# Interface mutations in a minibinder against Arabidopsis dual specificity protein phosphatase 1

Target phosphatase domain: VPSLIEQGLYLGSVAAASNKNVLKSYNVTHILTVASSLRPAHPDDFVYKVVRVVDKEDTNLEMYFDECVDFIDEAKRQGGSVLVHCFVGKSRSVTIVVAYLMKKHGMTLAQALQHVKSKRPVASPNAGFIRQLQDLEKSMQV

Starting 70-residue binder: NNKFIPNTPELEAEFRKEYIEIFKRFYKKEYGKDITEEDMQIFLDDFEKQLRVFKNARLFREFIDAMRAQ

Here is the predicted structure of the unmutated complex.
Amino acid sequence: VPSLIEQGLYLGSVAAASNKNVLKSYNVTHILTVASSLRPAHPDDFVYKVVRVVDKEDTNLEMYFDECVDFIDEAKRQGGSVLVHCFVGKSRSVTIVVAYLMKKHGMTLAQALQHVKSKRPVASPNAGFIRQLQDLEKSMQV
Amino acid sequence: NNKFIPNTPELEAEFRKEYIEIFKRFYKKEYGKDITEEDMQIFLDDFEKQLRVFKNARLFREFIDAMRAQ
């Protein structure tokens, strides 16, 4: 079952991404997959973006932040909603959603992560992704 | 083709077994290691939520088959 982060934005696991009926009922139109081995389960039903990365501390996710934020914004501009997911819905997808909240709403890392944890308690990005989000936060402070 | 087929305890047990098997296998492909108890419990808790949302066994079969196709 996907976690509602904000209007038009859901966070979940591969199980959430596989349940076409639930996603349709939530007006999900776009799926952002952040995983190394997963493929679109319903390619005829949703618009997909796939970012192929592993959940390891040395994985560079920050190079994908802007294109992922743009994908989420485009879906919402079209009147749809986005599911952002990885395999478990704990680390990779959470990192992308936290980056989105920071860039679009001006949240600090602490605020964005706490908001996501309040909606999906299992959220726990790996330490490398936390460092990348800290770098993003510093880059936004002028 | 969309006939209502209610879940029974036997069908739910079968779906749960398939769900566990699917995630053990695909987790190993994704992470290169066996699924941890913590991560398995996350998926089992989600499975129980799915059961409460959907009562139609045909839709549960479609959901299981979609996960298997990942």

The site ran from target Phe87, Val88, Lys90 and Arg92, with the nearby Ser36–Ser37 loop, to Val1 and the largely helical stretch from Val14 to Val22. Binder helix 1 covered Phe87 and the serine loop, helix 2 reached from Lys90 to Val1, and helix 3 lay against Ala15 and Ser18.

All structures were predicted and all effects came from comparing computed interfaces; nothing was measured. Each variant was made from and compared with the reference, meaning the best design so far, initially the starting binder.

## E30N and M67S

The E30N/M67S variant ranked lower. In helix 1, Glu30 had hydrogen-bonded to target Ser36 and Ser37 and formed a salt bridge with Arg92; the shorter, neutral asparagine touched only Phe87. In helix 3, Ser67 lost most of methionine's contact with target Ala15 and Ser18. Either loss could have been responsible.

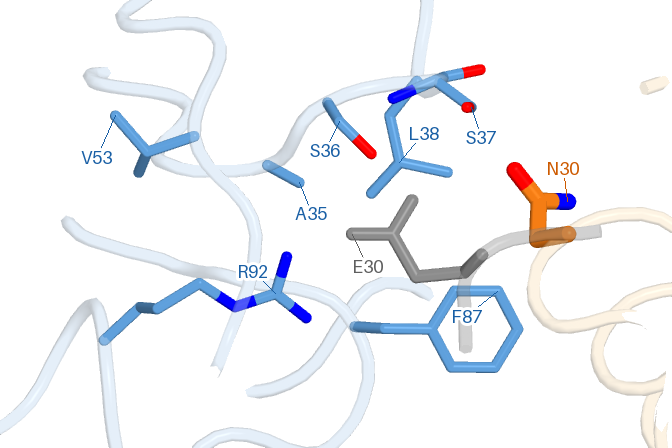
E30N near target Ser36, Ser37 and Arg92, with the old side chain gray, the new one orange and target residues blue. Throughout, dashed lines are the polar contacts of just the one model drawn; the description keeps to bonds found in a majority of the models.

## D46I

Predicted affinity fell with D46I. Asp46, in helix 2, had hydrogen-bonded to the backbone of target Val1. Isoleucine's side chain cannot make that bond, and it only grazed target Val1, Ser13 and Ala15.

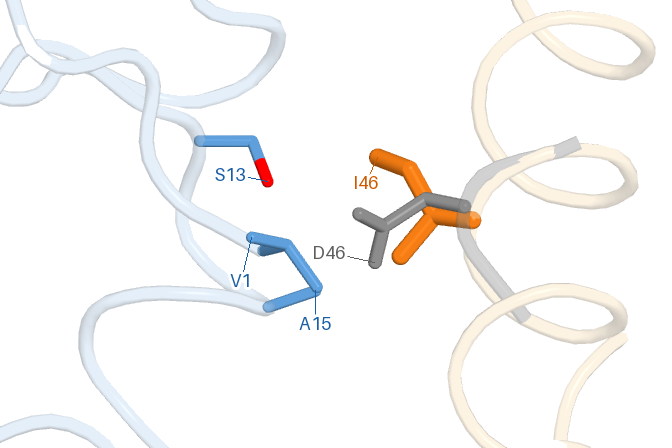
D46I with target Val1, Ser13 and Ala15.

## D46W

D46W gave a poorer predicted binder. Tryptophan rested against target Val1 and Ala15, but the hydrogen bond disappeared, as did binder Gln50's contact with Val1. Added nonpolar surface apparently could not replace the polar interaction.

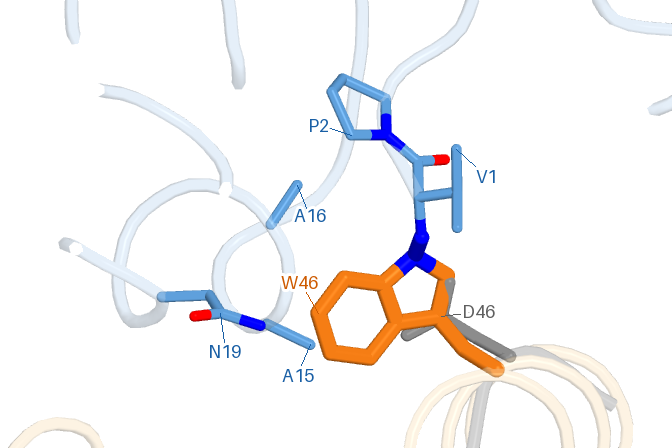
D46W with target Val1, Ala15 and Asn19.

## Y27F

Y27F, in helix 1, ranked lower. The ring still met target Phe87, while binder Glu38 lost its salt bridge to target Lys90. The deleted hydroxyl had no evident target partner, so any role it played may have been indirect.

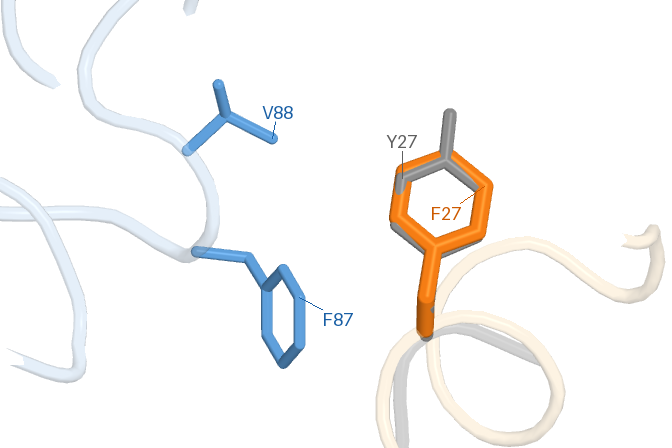
Y27F beside target Phe87 and Val88.

## F23R

F23R left predicted affinity about unchanged. Phe23, in helix 1, had contacted target Val14, Ala15 and Phe87, which arginine scarcely reached. Binder Phe43 gained contact with Val14, perhaps compensating.

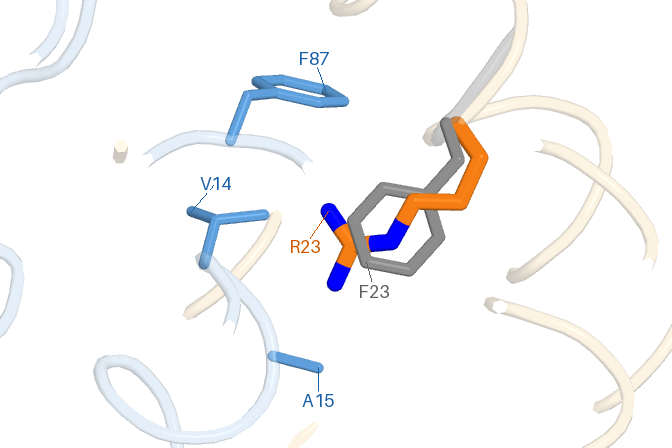
F23R with target Val14, Ala15 and Phe87.

## Y27M and K49Y

Predicted affinity fell sharply with Y27M and K49Y together. Met27 still touched target Phe87, and Tyr49 in helix 2 met target Val1 more fully than lysine had. However, binder Phe23 and Gln50 lost contact with target Ala15 and Val1, respectively. A cost from replacing Tyr27 would agree with Y27F, but neither mutation was isolated.

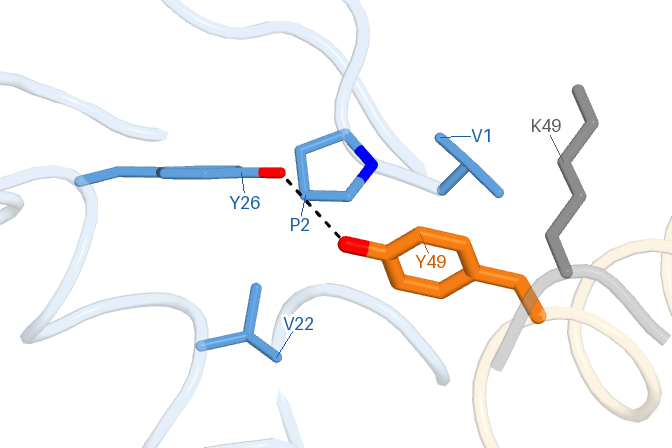
K49Y near target Val1, Pro2 and Val22.

## F26L

F26L, in helix 1, ranked higher and became the reference. Leucine preserved the contact with target Phe87, and binder Gln70 gained a hydrogen bond to the backbone of target Arg39. A smaller hydrophobic side chain may have fitted more easily beside the target's ring.

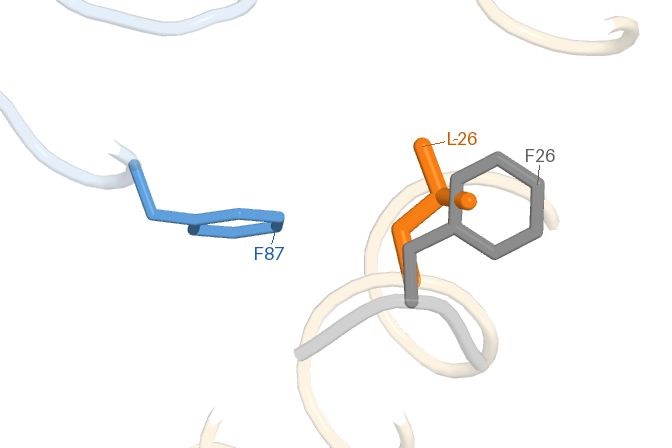
F26L beside target Phe87.

## L26W

L26W lowered predicted affinity. Tryptophan reached target Val14 as well as Phe87, but the binder lost the Gln70 hydrogen bond and contacts with target Ser18 and Val22. The bulky ring may have shifted how the binder sat.

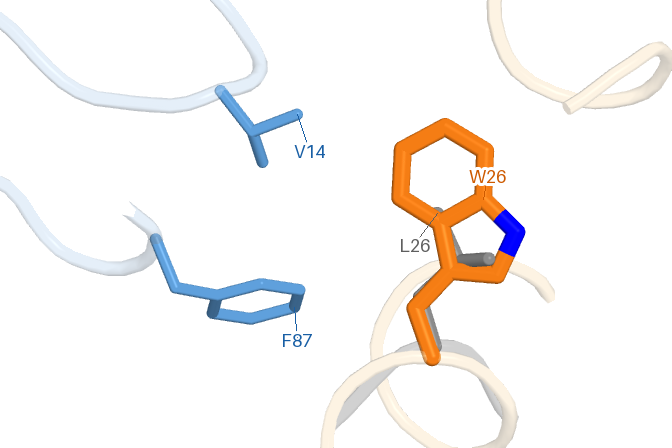
L26W with target Val14 and Phe87.

## Q50L

The Q50L variant ranked about level with the reference. Leucine kept this helix 2 position against target Val1 but gave up the hydrogen bond to Asn19, suggesting that the bond contributed little here.

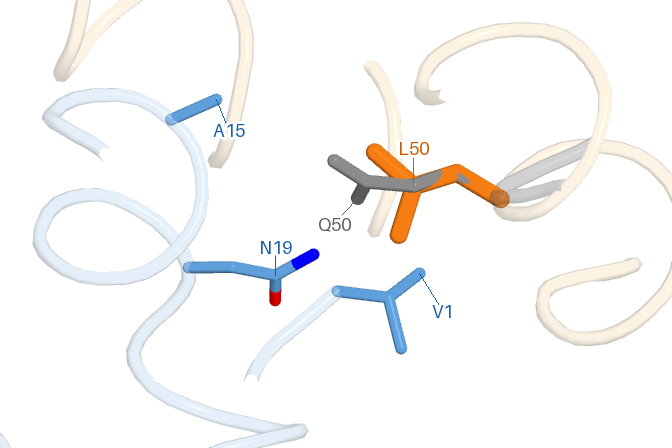
Q50L with target Val1, Ala15 and Asn19.

## L26Y and E30H

Combining L26Y with E30H produced a poorer predicted binder. Tyr26 added contacts with target Val14 and Leu38. His30 hydrogen-bonded to target Ser36, Ser37 and Arg92 but lacked the salt bridge. Extra bulk, lost charge or both could explain the decline.

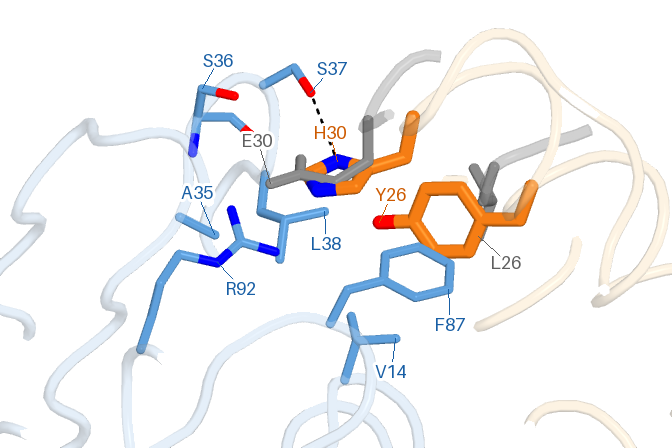
L26Y and E30H among target Val14, Ser36, Ser37, Phe87 and Arg92.

## E30Q

With E30Q, predicted affinity fell. Glutamine retained hydrogen bonds to target Ser36 but lost those to Ser37 and the salt bridge to Arg92. Because it is close to glutamate in size, the result pointed to a need for the carboxylate.

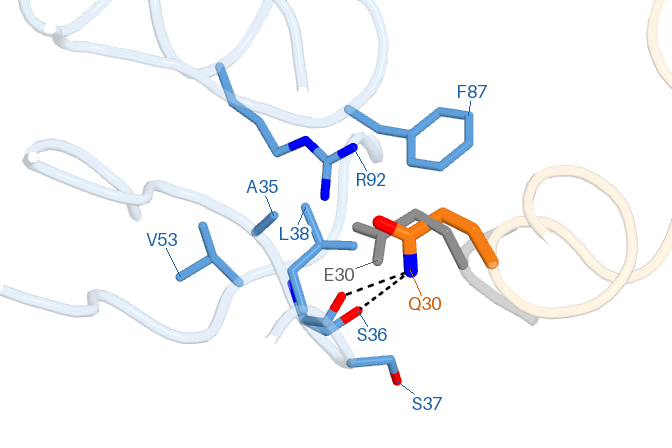
E30Q near target Ser36, Ser37 and Arg92.

## F43V

F43V, in helix 2, made little difference to the ranking. Phenylalanine had leaned on target Phe87 and Val88, whereas valine made no persistent target contact. New contacts from binder Lys49 and Met67 may have offset the loss.

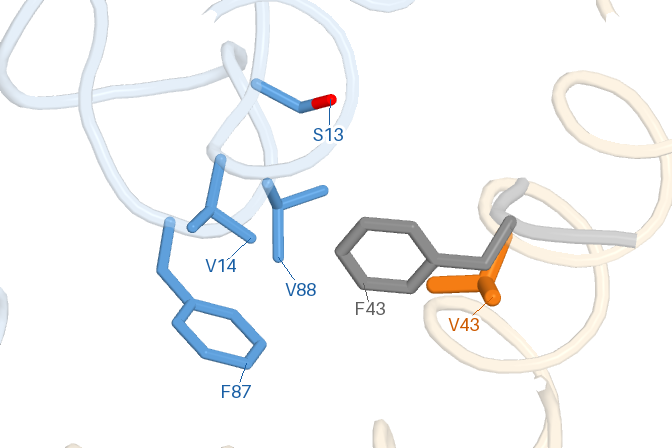
F43V with target Val14, Phe87 and Val88.

## Q50L and F54N

Predicted affinity held steady with Q50L and F54N. Leu50 again lacked the hydrogen bond to target Asn19, and Asn54, in the loop after helix 2, gave up phenylalanine's contacts with target Asn19 and Val22. That ring appeared dispensable.

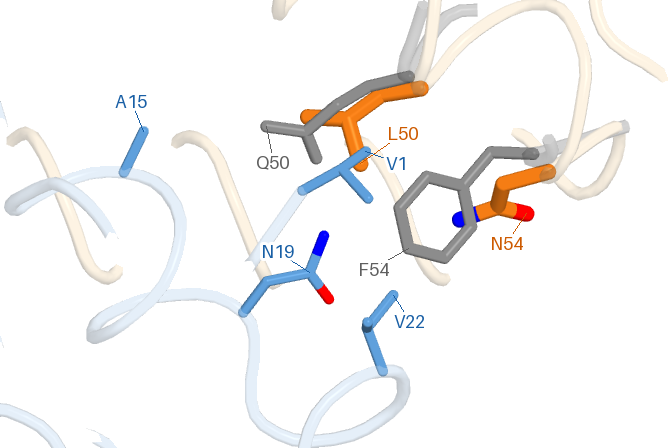
Q50L and F54N near target Val1, Asn19 and Val22.

## Y27V and Q50K

The Y27V/Q50K variant ranked far lower. Val27 still met target Phe87, but Lys50 only brushed target Val1 and Asn19. Binder Phe23 also lost contact with target Val14 and Ala15, and binder Tyr31 with target Val88. Replacing Tyr27 may have unsettled helix 1, although Lys50 could have contributed to the drop.

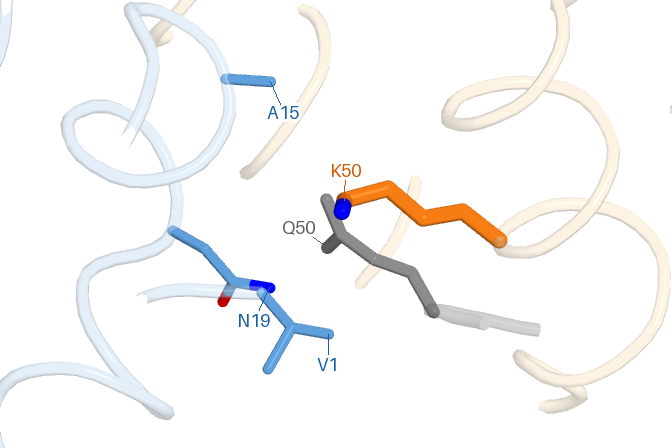
Q50K with target Val1, Ala15 and Asn19.

## Y31F

Y31F was essentially neutral for predicted affinity. The helix 1 ring stayed against target Phe87 and Val88, and the lost hydrogen bond to Arg92 seemed to matter little.

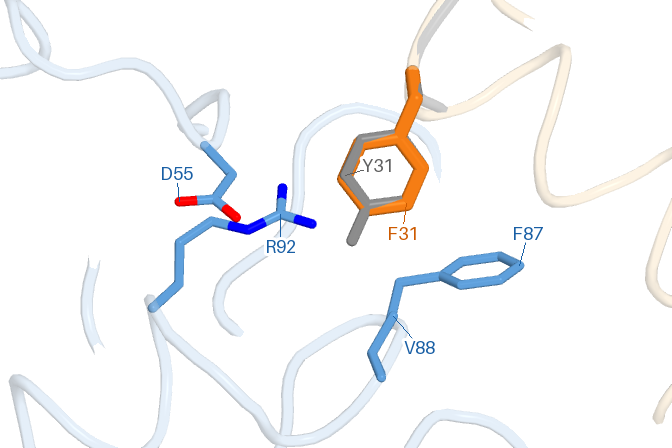
Y31F with target Phe87, Val88 and Arg92.

## F54T

F54T yielded a better predicted binder and joined F26L in the reference. Threonine replaced the ring's contacts with a hydrogen bond to target Asn19, while binder Val53 met target Val22 and binder Lys49 met target Val1. The new bond plausibly helped, since Asn54 had made none and its variant had not improved.

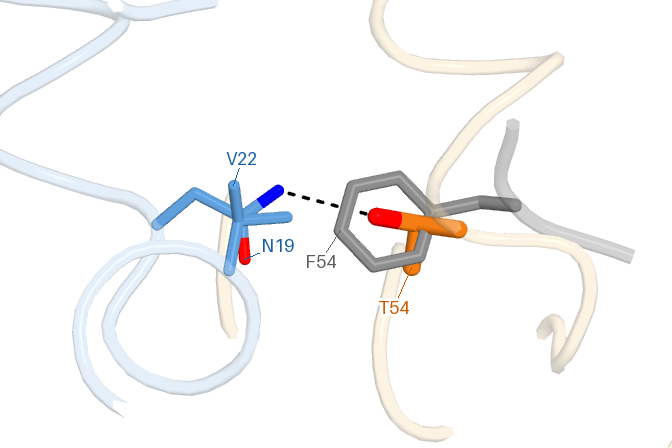
F54T beside target Asn19 and Val22.

## D46K

D46K caused a large fall in predicted affinity. Lysine lost the bond to the target Val1 backbone and found no lasting partner, and helix 1 shed contacts with target Val14, Ala15 and Val88. Charge reversal may explain why the penalty exceeded those of isoleucine and tryptophan.

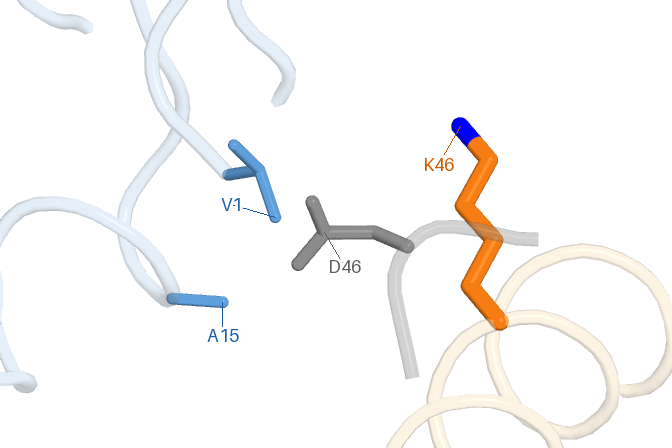
D46K near target Val1 and Ala15.

## N7M and F23V

Predicted affinity rose with N7M and F23V, and both entered the reference. Binder loop position 7 made no stable target contact before or after. Val23 only skimmed target Phe87, while binder Phe43 and Gln70 gained contact with target Val14. The smaller residue may have let other side chains settle closer, but neither mutation was tested alone.

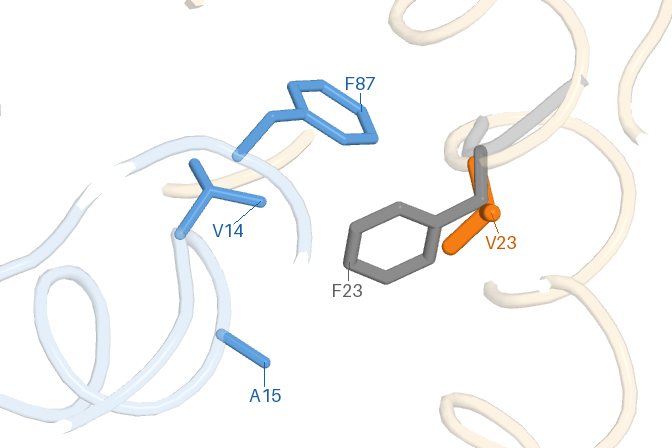
F23V with target Val14, Ala15 and Phe87.

## F43S

F43S ranked about the same as the reference. Serine abandoned the ring's contacts with target Ser13, Val14, Phe87 and Val88. Binder Val23 engaged Phe87 more fully, and binder Asp46 switched its hydrogen bond from target Val1 to Ser13, adjustments that may have compensated.

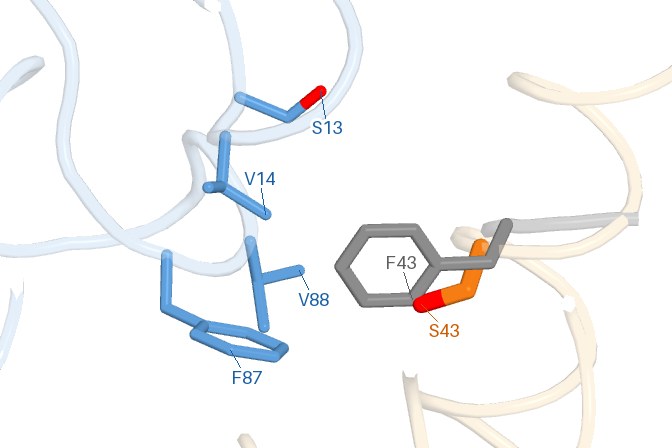
F43S with target Ser13, Val14, Phe87 and Val88.

## The design carrying N7M, F23V, F26L and F54T

The best design overall ranked far higher than the start and had a confidently predicted interface.

Final sequence: NNKFIPMTPELEAEFRKEYIEIVKRLYKKEYGKDITEEDMQIFLDDFEKQLRVTKNARLFREFIDAMRAQ

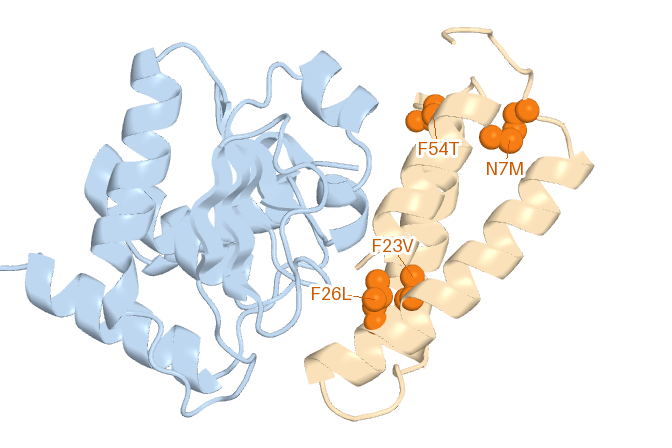
The final complex, with the target pale blue, the binder pale orange and the side chains changed by N7M, F23V, F26L and F54T as orange spheres.

The predictions favored a binder anchored by two carboxylates: Glu30 against target Ser36, Ser37 and Arg92, and Asp46 near the target Val1 backbone. Beside target Phe87, they favored a compact leucine at binder position 26 and tyrosine at 27. Threonine at 54 suited target Asn19, and valine at 23 was favored when accompanied by Met7.

The binder's Phe43 ring, Tyr31 hydroxyl and Gln50 amide could each be given up at little predicted cost. The changes to avoid were removing either anchoring charge, especially reversing it at 46, replacing Tyr27, and placing a large aromatic side chain at 26, even where it touched more of the target.